Researcher: The target is alkaline-shock protein from Bacillales: MADNIGEIRIADNVVAVVAGVAVEEVSDVSVRSGGLYQDLAKKIQGGMKGINVSILDGRVTIDLRISVRYGVPIHHACNTLQKKVKETVEHITGLFVEAINVRVDTIEL

The starting antibody Fv, numbered sequentially along each chain, is: VH: QVQLVQSGAEVKKPGASVKVSCKASGYTFPITLDHWVRQAPGQGLEWMGTILFEDGKTNYAQKFQGRVSMTRDTSTSTVYMELSSLRYEDTAVYYCARQELEVEVNKHKSIYTAYIYWGQGTLVTVSS VL: QSVLTQPASVSGSPGQSITISCTGTSSEFENLDNVSWYQQHPGKAPKLMIYELSDRASGVSSRFSGSKSGNTASLTISGLQAEDEADYYCFSAYNSKYEVFGGGTKLTVL

A model of the two together, with the target as the first chain:
Amino acid sequence: MADNIGEIRIADNVVAVVAGVAVEEVSDVSVRSGGLYQDLAKKIQGGMKGINVSILDGRVTIDLRISVRYGVPIHHACNTLQKKVKETVEHITGLFVEAINVRVDTIEL
Amino acid sequence: QVQLVQSGAEVKKPGASVKVSCKASGYTFPITLDHWVRQAPGQGLEWMGTILFEDGKTNYAQKFQGRVSMTRDTSTSTVYMELSSLRYEDTAVYYCARQELEVEVNKHKSIYTAYIYWGQGTLVTVSS
Amino acid sequence: QSVLTQPASVSGSPGQSITISCTGTSSEFENLDNVSWYQQHPGKAPKLMIYELSDRASGVSSRFSGSKSGNTASLTISGLQAEDEADYYCFSAYNSKYEVFGGGTKLTVL
């Protein structure tokens, strides 16, 4: 007995996990620093904290809420992150990434 | 506009401690970093450390590690810097500086707002 | 430890352009990409002029510009005016352990 809401949520979760792997490959940024290790079990069910994915007609929008290490050039770090996440998600999933939206929530000292 | 008002000048003996306050008023952004910078007479600027106002985490310059403590009180919008085991060379004007940041980047807009506001400075004199 | 080296003084005449350099003296500063510049008039708190190498702070004249070449960041002031006479400091962070000011440069307007 298939649950259409669950299937959509599982697909978004897969994209969110792929995006999370991409973020981890960018130095000096991280998604919501305070909860990452304690949220491991949630990666399977709802994606990663600080990563919100919406998919419409094969078009992906990814919203990222990040921490940036103090002292890095923030605008450059955000652009690097956008490029890496877009490239990785498109390569692995075959989906088109329409937008990567970045908000800096805090600075890591 | 954010305004930073520091506590008044102090005279201390070697070996004592001093605690300087910095009270902020006015509008603030979601990300707030408070820096402490000192300037000995006739000398350049020296960074001492930074506190993230939101959670109180700190990063101190290695030179001051073990002697400096930075704290904040969110209810009064005040940050503090305490320097212990004072020496003659600690005579300086001590500045607080508040850095406020808002950063959001998407395909339609880039918001990158960065302001830094300075207190008036607090002269601490260490003499016997 | 690593230091940022600035000339002790520079001078120029009104209307001219001058450049103040800020050079990293170790491998830790080979790619200066987050340098700020501060102006300080006598008896006053510093004022941020340039951040992230080349971005002007709010309200700062377009006569002030920042750039870099290798391990040297530069502050350029064009159309020099008397009120530009002040001390100028570069500031850089690296790996959050090496947040440091340069030694400062006194600009005299002749």

Modeller: All structures and binding outcomes here are computed predictions, with no experiment behind them.

Researcher: H:L101F + H:K107Y, with H: marking heavy chain, L: light chain and no prefix the target: keep or toss?

Modeller: Toss; predicted binding worsens. In CDR-H3, H:Phe101 keeps leucine's Ile107 contact and adds Ile74, while H:Tyr107 rests on Ala99, which lysine only grazed. H:Thr50 loses Leu109, but the contacts don't clearly explain the decline.

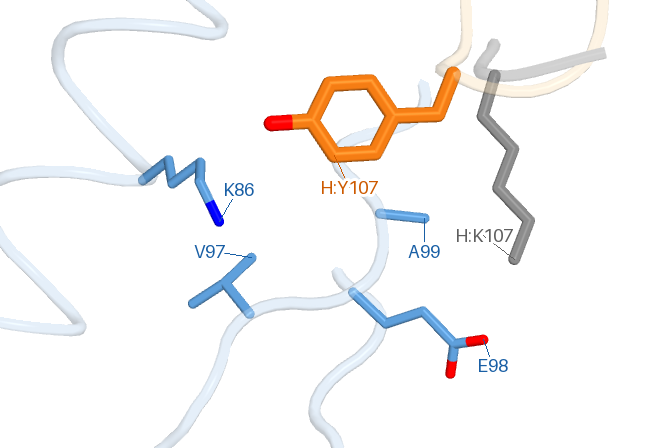
H:K107Y near Glu98 and Ala99, with the old side chain gray, the new one orange and target residues blue. Throughout, dashed lines are the polar contacts of just the one model drawn; the text follows the consensus of the predictions, so the two can differ.

Researcher: Is H:T50R + H:N106T worth synthesizing for tighter binding?

Modeller: No, it probably binds far worse. H:Thr106 still meets Asn101, but CDR-H2's H:Arg50 trades Leu109 for Tyr70. H:His35 loses Tyr70 and H:Leu33 loses Ile107, suggesting that the long, charged arginine disturbs this hydrophobic patch.

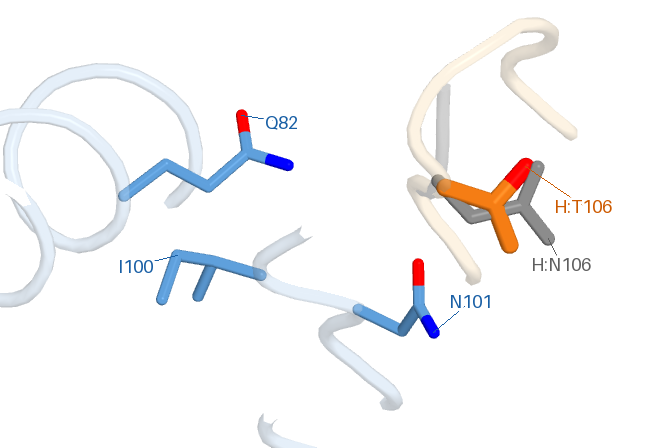
H:N106T near Gln82, Ile100 and Asn101.

Researcher: Would H:I31R + L:N95S beat the parent?

Modeller: Probably not; it falls far short, with no reliable pose predicted. In the parent, CDR-H1's H:Ile31 lies against Val104, Asp105 and Thr106, and CDR-L3's L:Asn95 hydrogen-bonds to Arg69. Either substitution could be responsible.

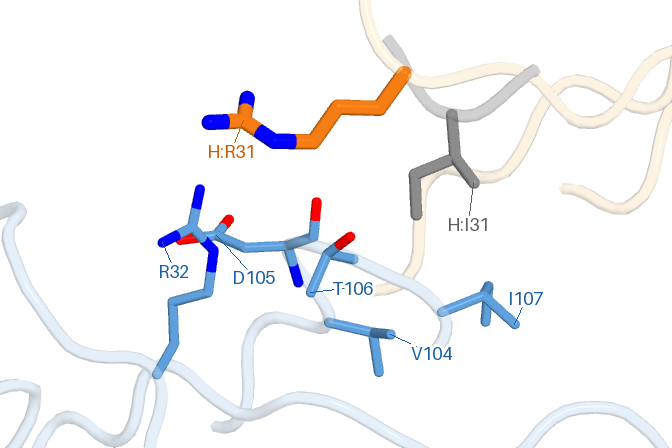
H:I31R near Val104, Asp105 and Thr106.

Researcher: With H:L33H + L:E99D, would binding suffer?

Modeller: Yes, it is predicted to suffer. CDR-H1's H:Leu33 spans Tyr70, Ile107 and Leu109, whereas the more polar histidine only brushes Tyr70. CDR-L3's L:Asp99 preserves glutamate's hydrogen bond to Tyr70, so lost hydrophobic packing seems the likelier cause.

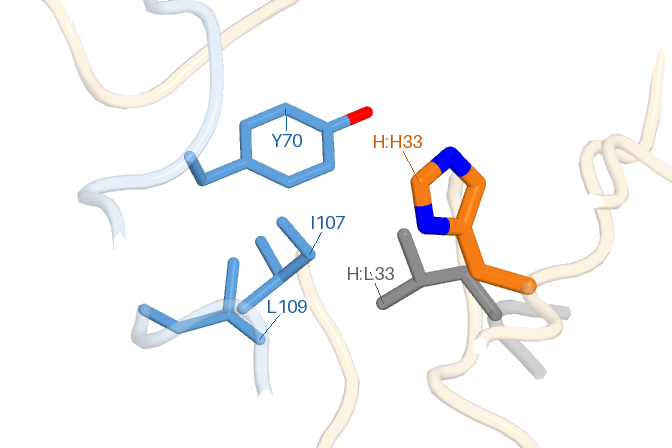
H:L33H near Tyr70, Ile107 and Leu109.

Researcher: H:L33V + L:E99G: keep or toss?

Modeller: Toss; modelled binding worsens. Valine is hydrophobic but apparently too short, scarcely reaching Ile107 and missing leucine's other partners. L:Gly99 also gives up glutamate's hydrogen bond and packing with Tyr70.

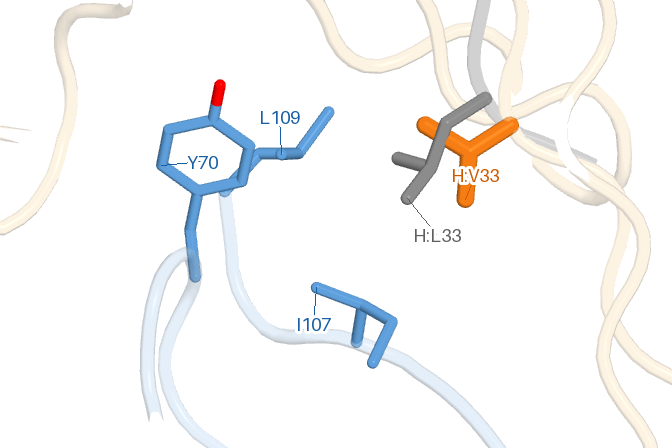
H:L33V near Tyr70, Ile107 and Leu109.

Researcher: Is L:E52R + L:E99Y worth making?

Modeller: No, expected binding is far worse, and the pose becomes uncertain. The parent's L:Glu52, in CDR-L2, touches Pro73 and hydrogen-bonds to Ile74's backbone. Arginine cannot accept such a bond, though replacing L:Glu99 beside Tyr70 may matter too.

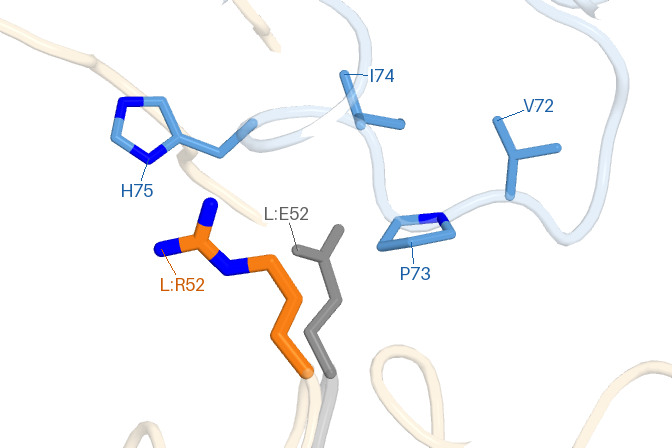
L:E52R laid onto the parent's pose, near Pro73, Ile74 and His75.

Researcher: Assuming H:K57Y + H:E104D were built, would it outbind the parent?

Modeller: Probably not; it is predicted to be much weaker, with no dependable pose. CDR-H2's H:Lys57 only skims Leu109, while CDR-H3's H:Glu104 forms a salt bridge with Arg103. Aspartate keeps the charge with less reach, but the cause remains unclear.

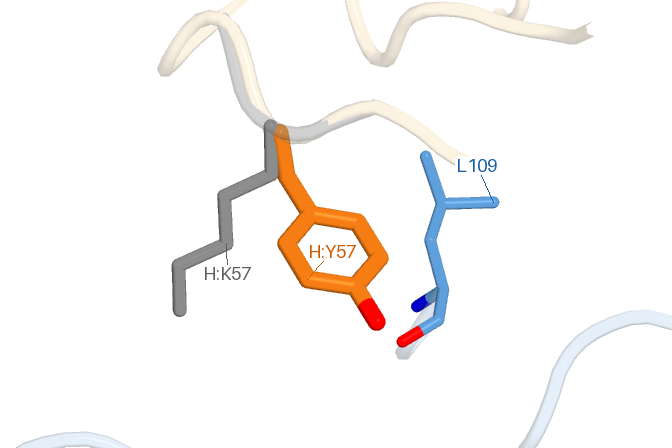
H:K57Y laid onto the parent's pose, near Leu109.

Researcher: Would H:V103N + L:N34F hurt binding?

Modeller: Yes, badly, in the prediction. H:Asn103 retains the backbone hydrogen bond with Val104 but loses valine's packing on Ile74 and Val104. CDR-L1's L:Phe34 touches Pro73 and His76, yet cannot make asparagine's hydrogen bonds to the Gly71 and Val72 backbone. Both sites plausibly get mismatched chemistry.

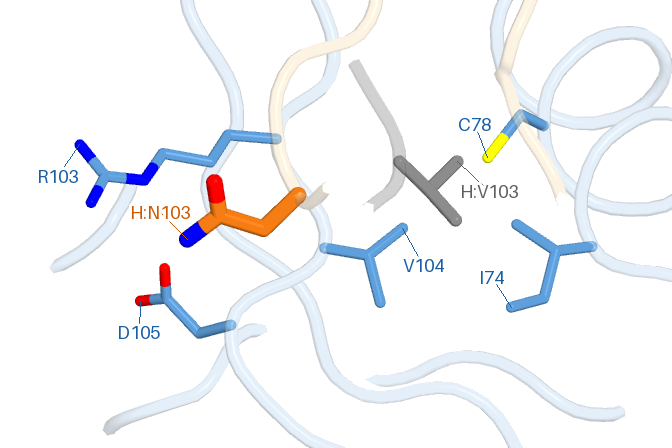
H:V103N near Ile74, Cys78 and Val104.

Researcher: Keep or toss H:N59V + H:E104I?

Modeller: Toss; computed binding drops. CDR-H2's H:Val59 reaches Tyr70, where asparagine merely grazed Leu109. H:Ile104 surrenders the Arg103 salt bridge and hardly touches Val102 or Arg103, so it seems to offer little in exchange.

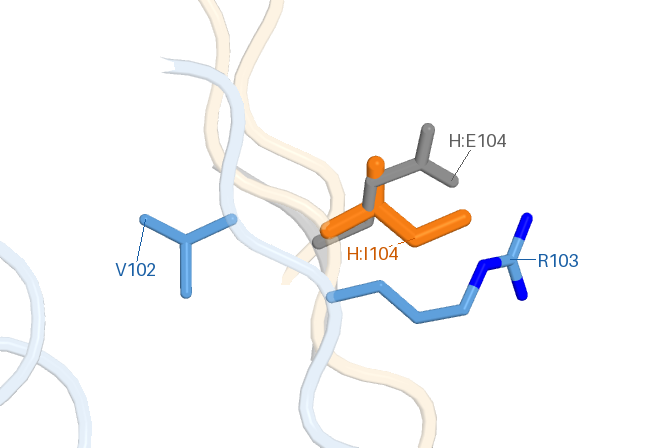
H:E104I near Val102 and Arg103.

Researcher: Does H:L101G + L:N34V merit synthesis?

Modeller: No, it probably binds far worse, and no trustworthy pose emerges. Glycine removes the side chain that meets Ile107, and valine lacks the amide that bonds to the Gly71 and Val72 backbone. Their effects cannot be separated.

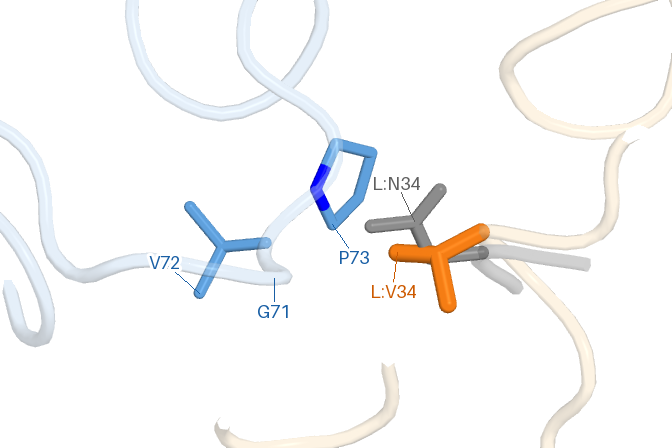
L:N34V near Gly71, Val72 and Pro73.

Researcher: Would H:V105I + H:N106G beat the parent?

Modeller: Most likely, yes; predicted binding improves, making this the new parent. H:Ile105 keeps valine's Cys78 contact and backbone pairing with Val102, adding His75 packing and a backbone hydrogen bond to Gln82. H:Gly106 gives up packing on Asn101, but H:Lys107's backbone now bonds to that residue. Extra bulk and a more flexible backbone may together seat CDR-H3 better.

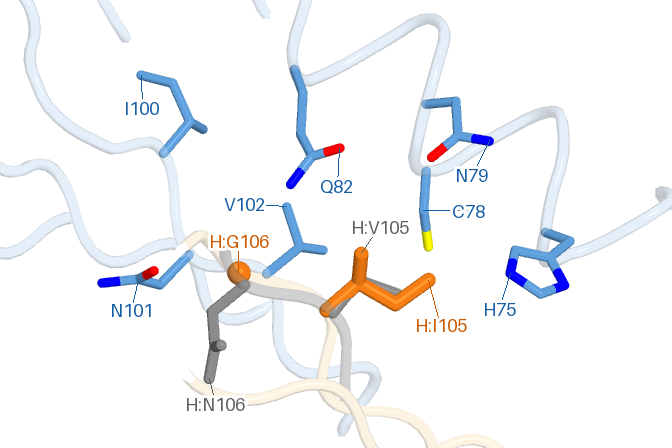
H:V105I + H:N106G near His75, Cys78, Gln82, Asn101 and Val102.

Researcher: If H:L52S + H:Y112G were made, would binding suffer?

Modeller: Yes, the model expects so. CDR-H2's H:Ser52 still meets Leu109, but CDR-H3's H:Gly112 loses the ring that covers Ile74 and His75, probably the greater cost. H:Ile105's bond to Gln82 also disappears.

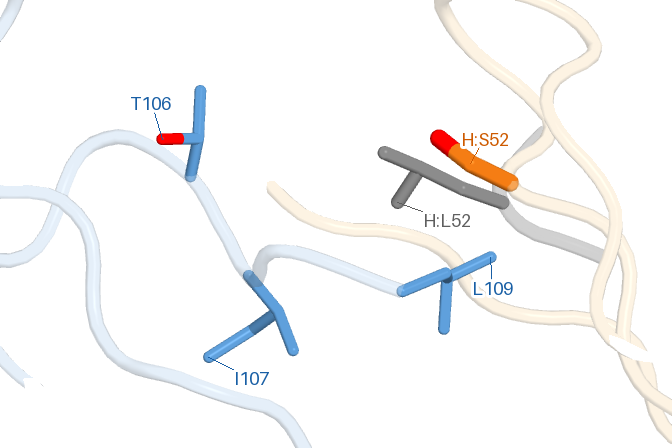
H:L52S near Thr106, Ile107 and Leu109.

Researcher: H:I31W + L:D55E: keep or toss?

Modeller: Toss; predicted binding weakens. H:Trp31 hydrogen-bonds to Asp105's backbone but shifts its packing from Val104 toward Ile107, which H:Leu101 loses. The large ring may crowd that strand. L:Glu55 just grazes His75, where aspartate had no lasting contact.

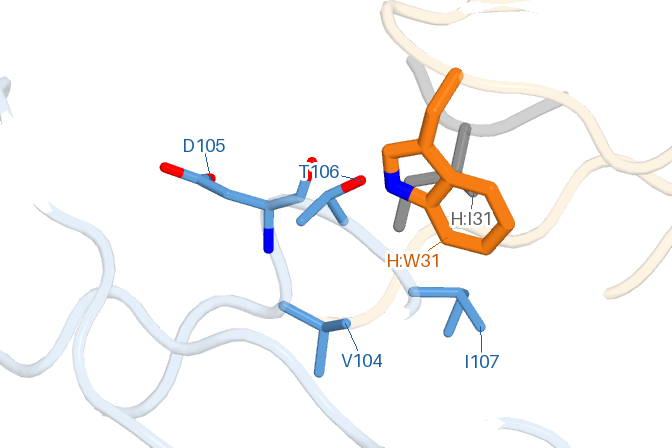
H:I31W near Val104, Asp105, Thr106 and Ile107.

Researcher: Is H:L33Y + H:Y112S worth synthesizing?

Modeller: No, it is expected to bind far worse. H:Tyr33 retains Tyr70 and Ile107, and H:Ser112 hydrogen-bonds to His75 but leaves Ile74. H:Leu101 loses Ile107 and H:Glu104 loses Arg103, hinting that CDR-H3 sits less well.

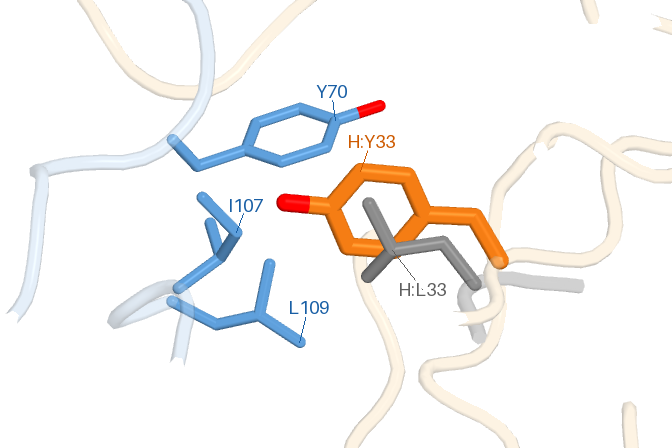
H:L33Y near Tyr70, Ile107 and Leu109.

Researcher: Would H:L52F + H:Y112N outdo the parent?

Modeller: Probably not; its modelled binding falls far short. H:Phe52 meets Leu109 as leucine does, while H:Asn112 loses Ile74 and only brushes His75. Each replacement of H:Tyr112 fares poorly, suggesting that its ring matters, though each comes with another substitution.

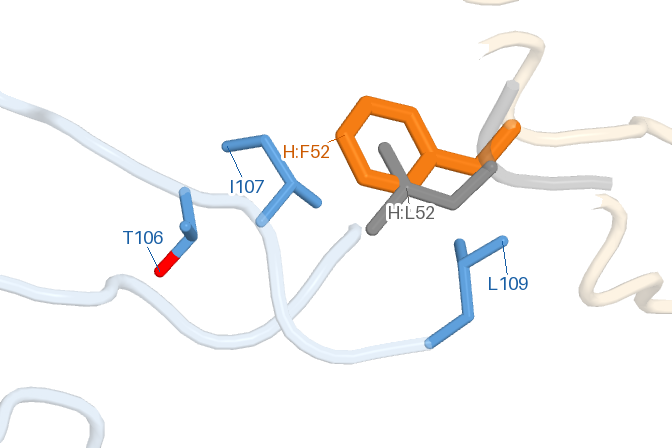
H:L52F near Thr106, Ile107 and Leu109.

Researcher: With H:E104Y + L:N95D, would binding suffer?

Modeller: No, it is predicted to improve, and this candidate becomes the parent. H:Glu104 now only packs on Arg103, whereas tyrosine lies along Asn101, Val102 and Arg103. A broad ring may cover this strand as aspartate and isoleucine cannot. L:Asp95 drops asparagine's faint Tyr70 contact, so tyrosine is the likelier contributor, though it isn't tested alone.

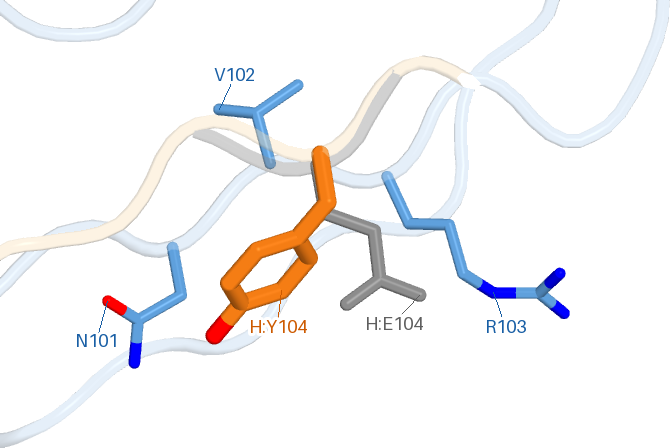
H:E104Y near Asn101, Val102 and Arg103.

Researcher: H:D55N + L:Y94P: keep or toss?

Modeller: Either; predicted binding is about the same, so the parent stays. Neither original residue holds a lasting target contact, nor does H:Asn55. L:Pro94 gains a backbone hydrogen bond to Arg69, without evident benefit.

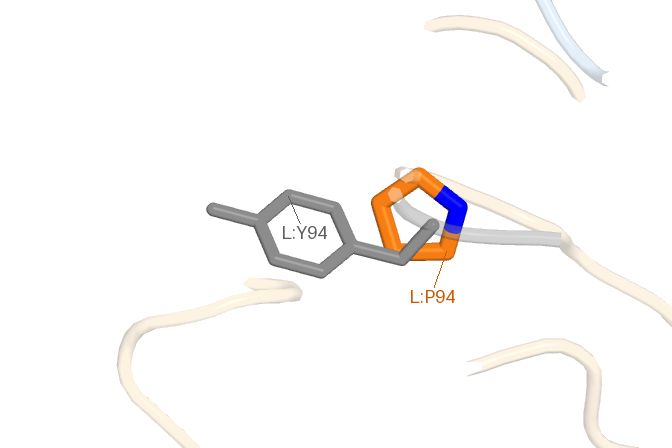
L:Y94P, with no target residue close enough to be drawn.

Researcher: Which design is best overall?

Modeller: The one carrying H:E104Y + H:V105I + H:N106G + L:N95D, with a confidently modelled interface and far better predicted binding than the start: VH: QVQLVQSGAEVKKPGASVKVSCKASGYTFPITLDHWVRQAPGQGLEWMGTILFEDGKTNYAQKFQGRVSMTRDTSTSTVYMELSSLRYEDTAVYYCARQELEVYIGKHKSIYTAYIYWGQGTLVTVSS VL: QSVLTQPASVSGSPGQSITISCTGTSSEFENLDNVSWYQQHPGKAPKLMIYELSDRASGVSSRFSGSKSGNTASLTISGLQAEDEADYYCFSAYDSKYEVFGGGTKLTVL

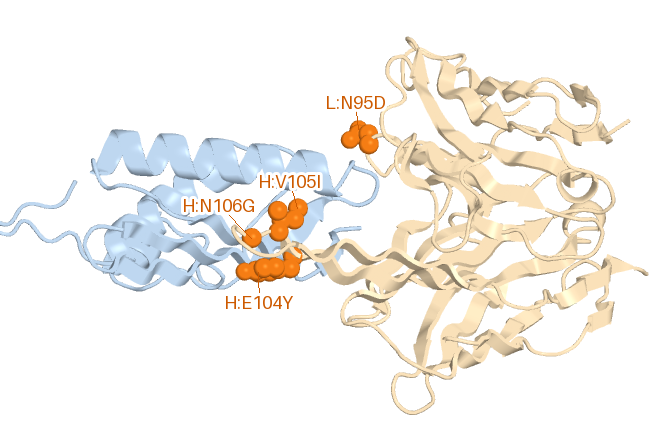
The whole final complex, target pale blue and binder pale orange, with side chains that differ from the start as orange spheres.

Researcher: What does this target want from a binder?

Modeller: The predictions favor a CDR-H3 that pairs its backbone with the target strand at Val102 and Val104. Hydrophobic H:Val103, H:Ile105 and H:Tyr112 cover helix residues Ile74, His75 and Cys78, while aromatic H:Tyr104 lies along Asn101 to Arg103. Flexible H:Gly106 precedes H:Lys107, which forms a salt bridge with Glu98 in the final design.

They also favor medium aliphatic side chains nearby: H:Ile31 along Val104 to Thr106, H:Leu101 on Ile107, and H:Leu33 across Tyr70, Ile107 and Leu109. On the light chain, polar L:Asn34 and L:Glu52 bond to the backbone at Gly71 and Ile74, and L:Glu99 rests against Tyr70.

They disfavor shrinking or enlarging those aliphatic residues, stripping H:Tyr112's ring, removing the light chain's hydrogen-bonding groups, and placing arginine at H:31, H:50 or L:52. Because every candidate carries paired substitutions, each single-position preference remains an inference.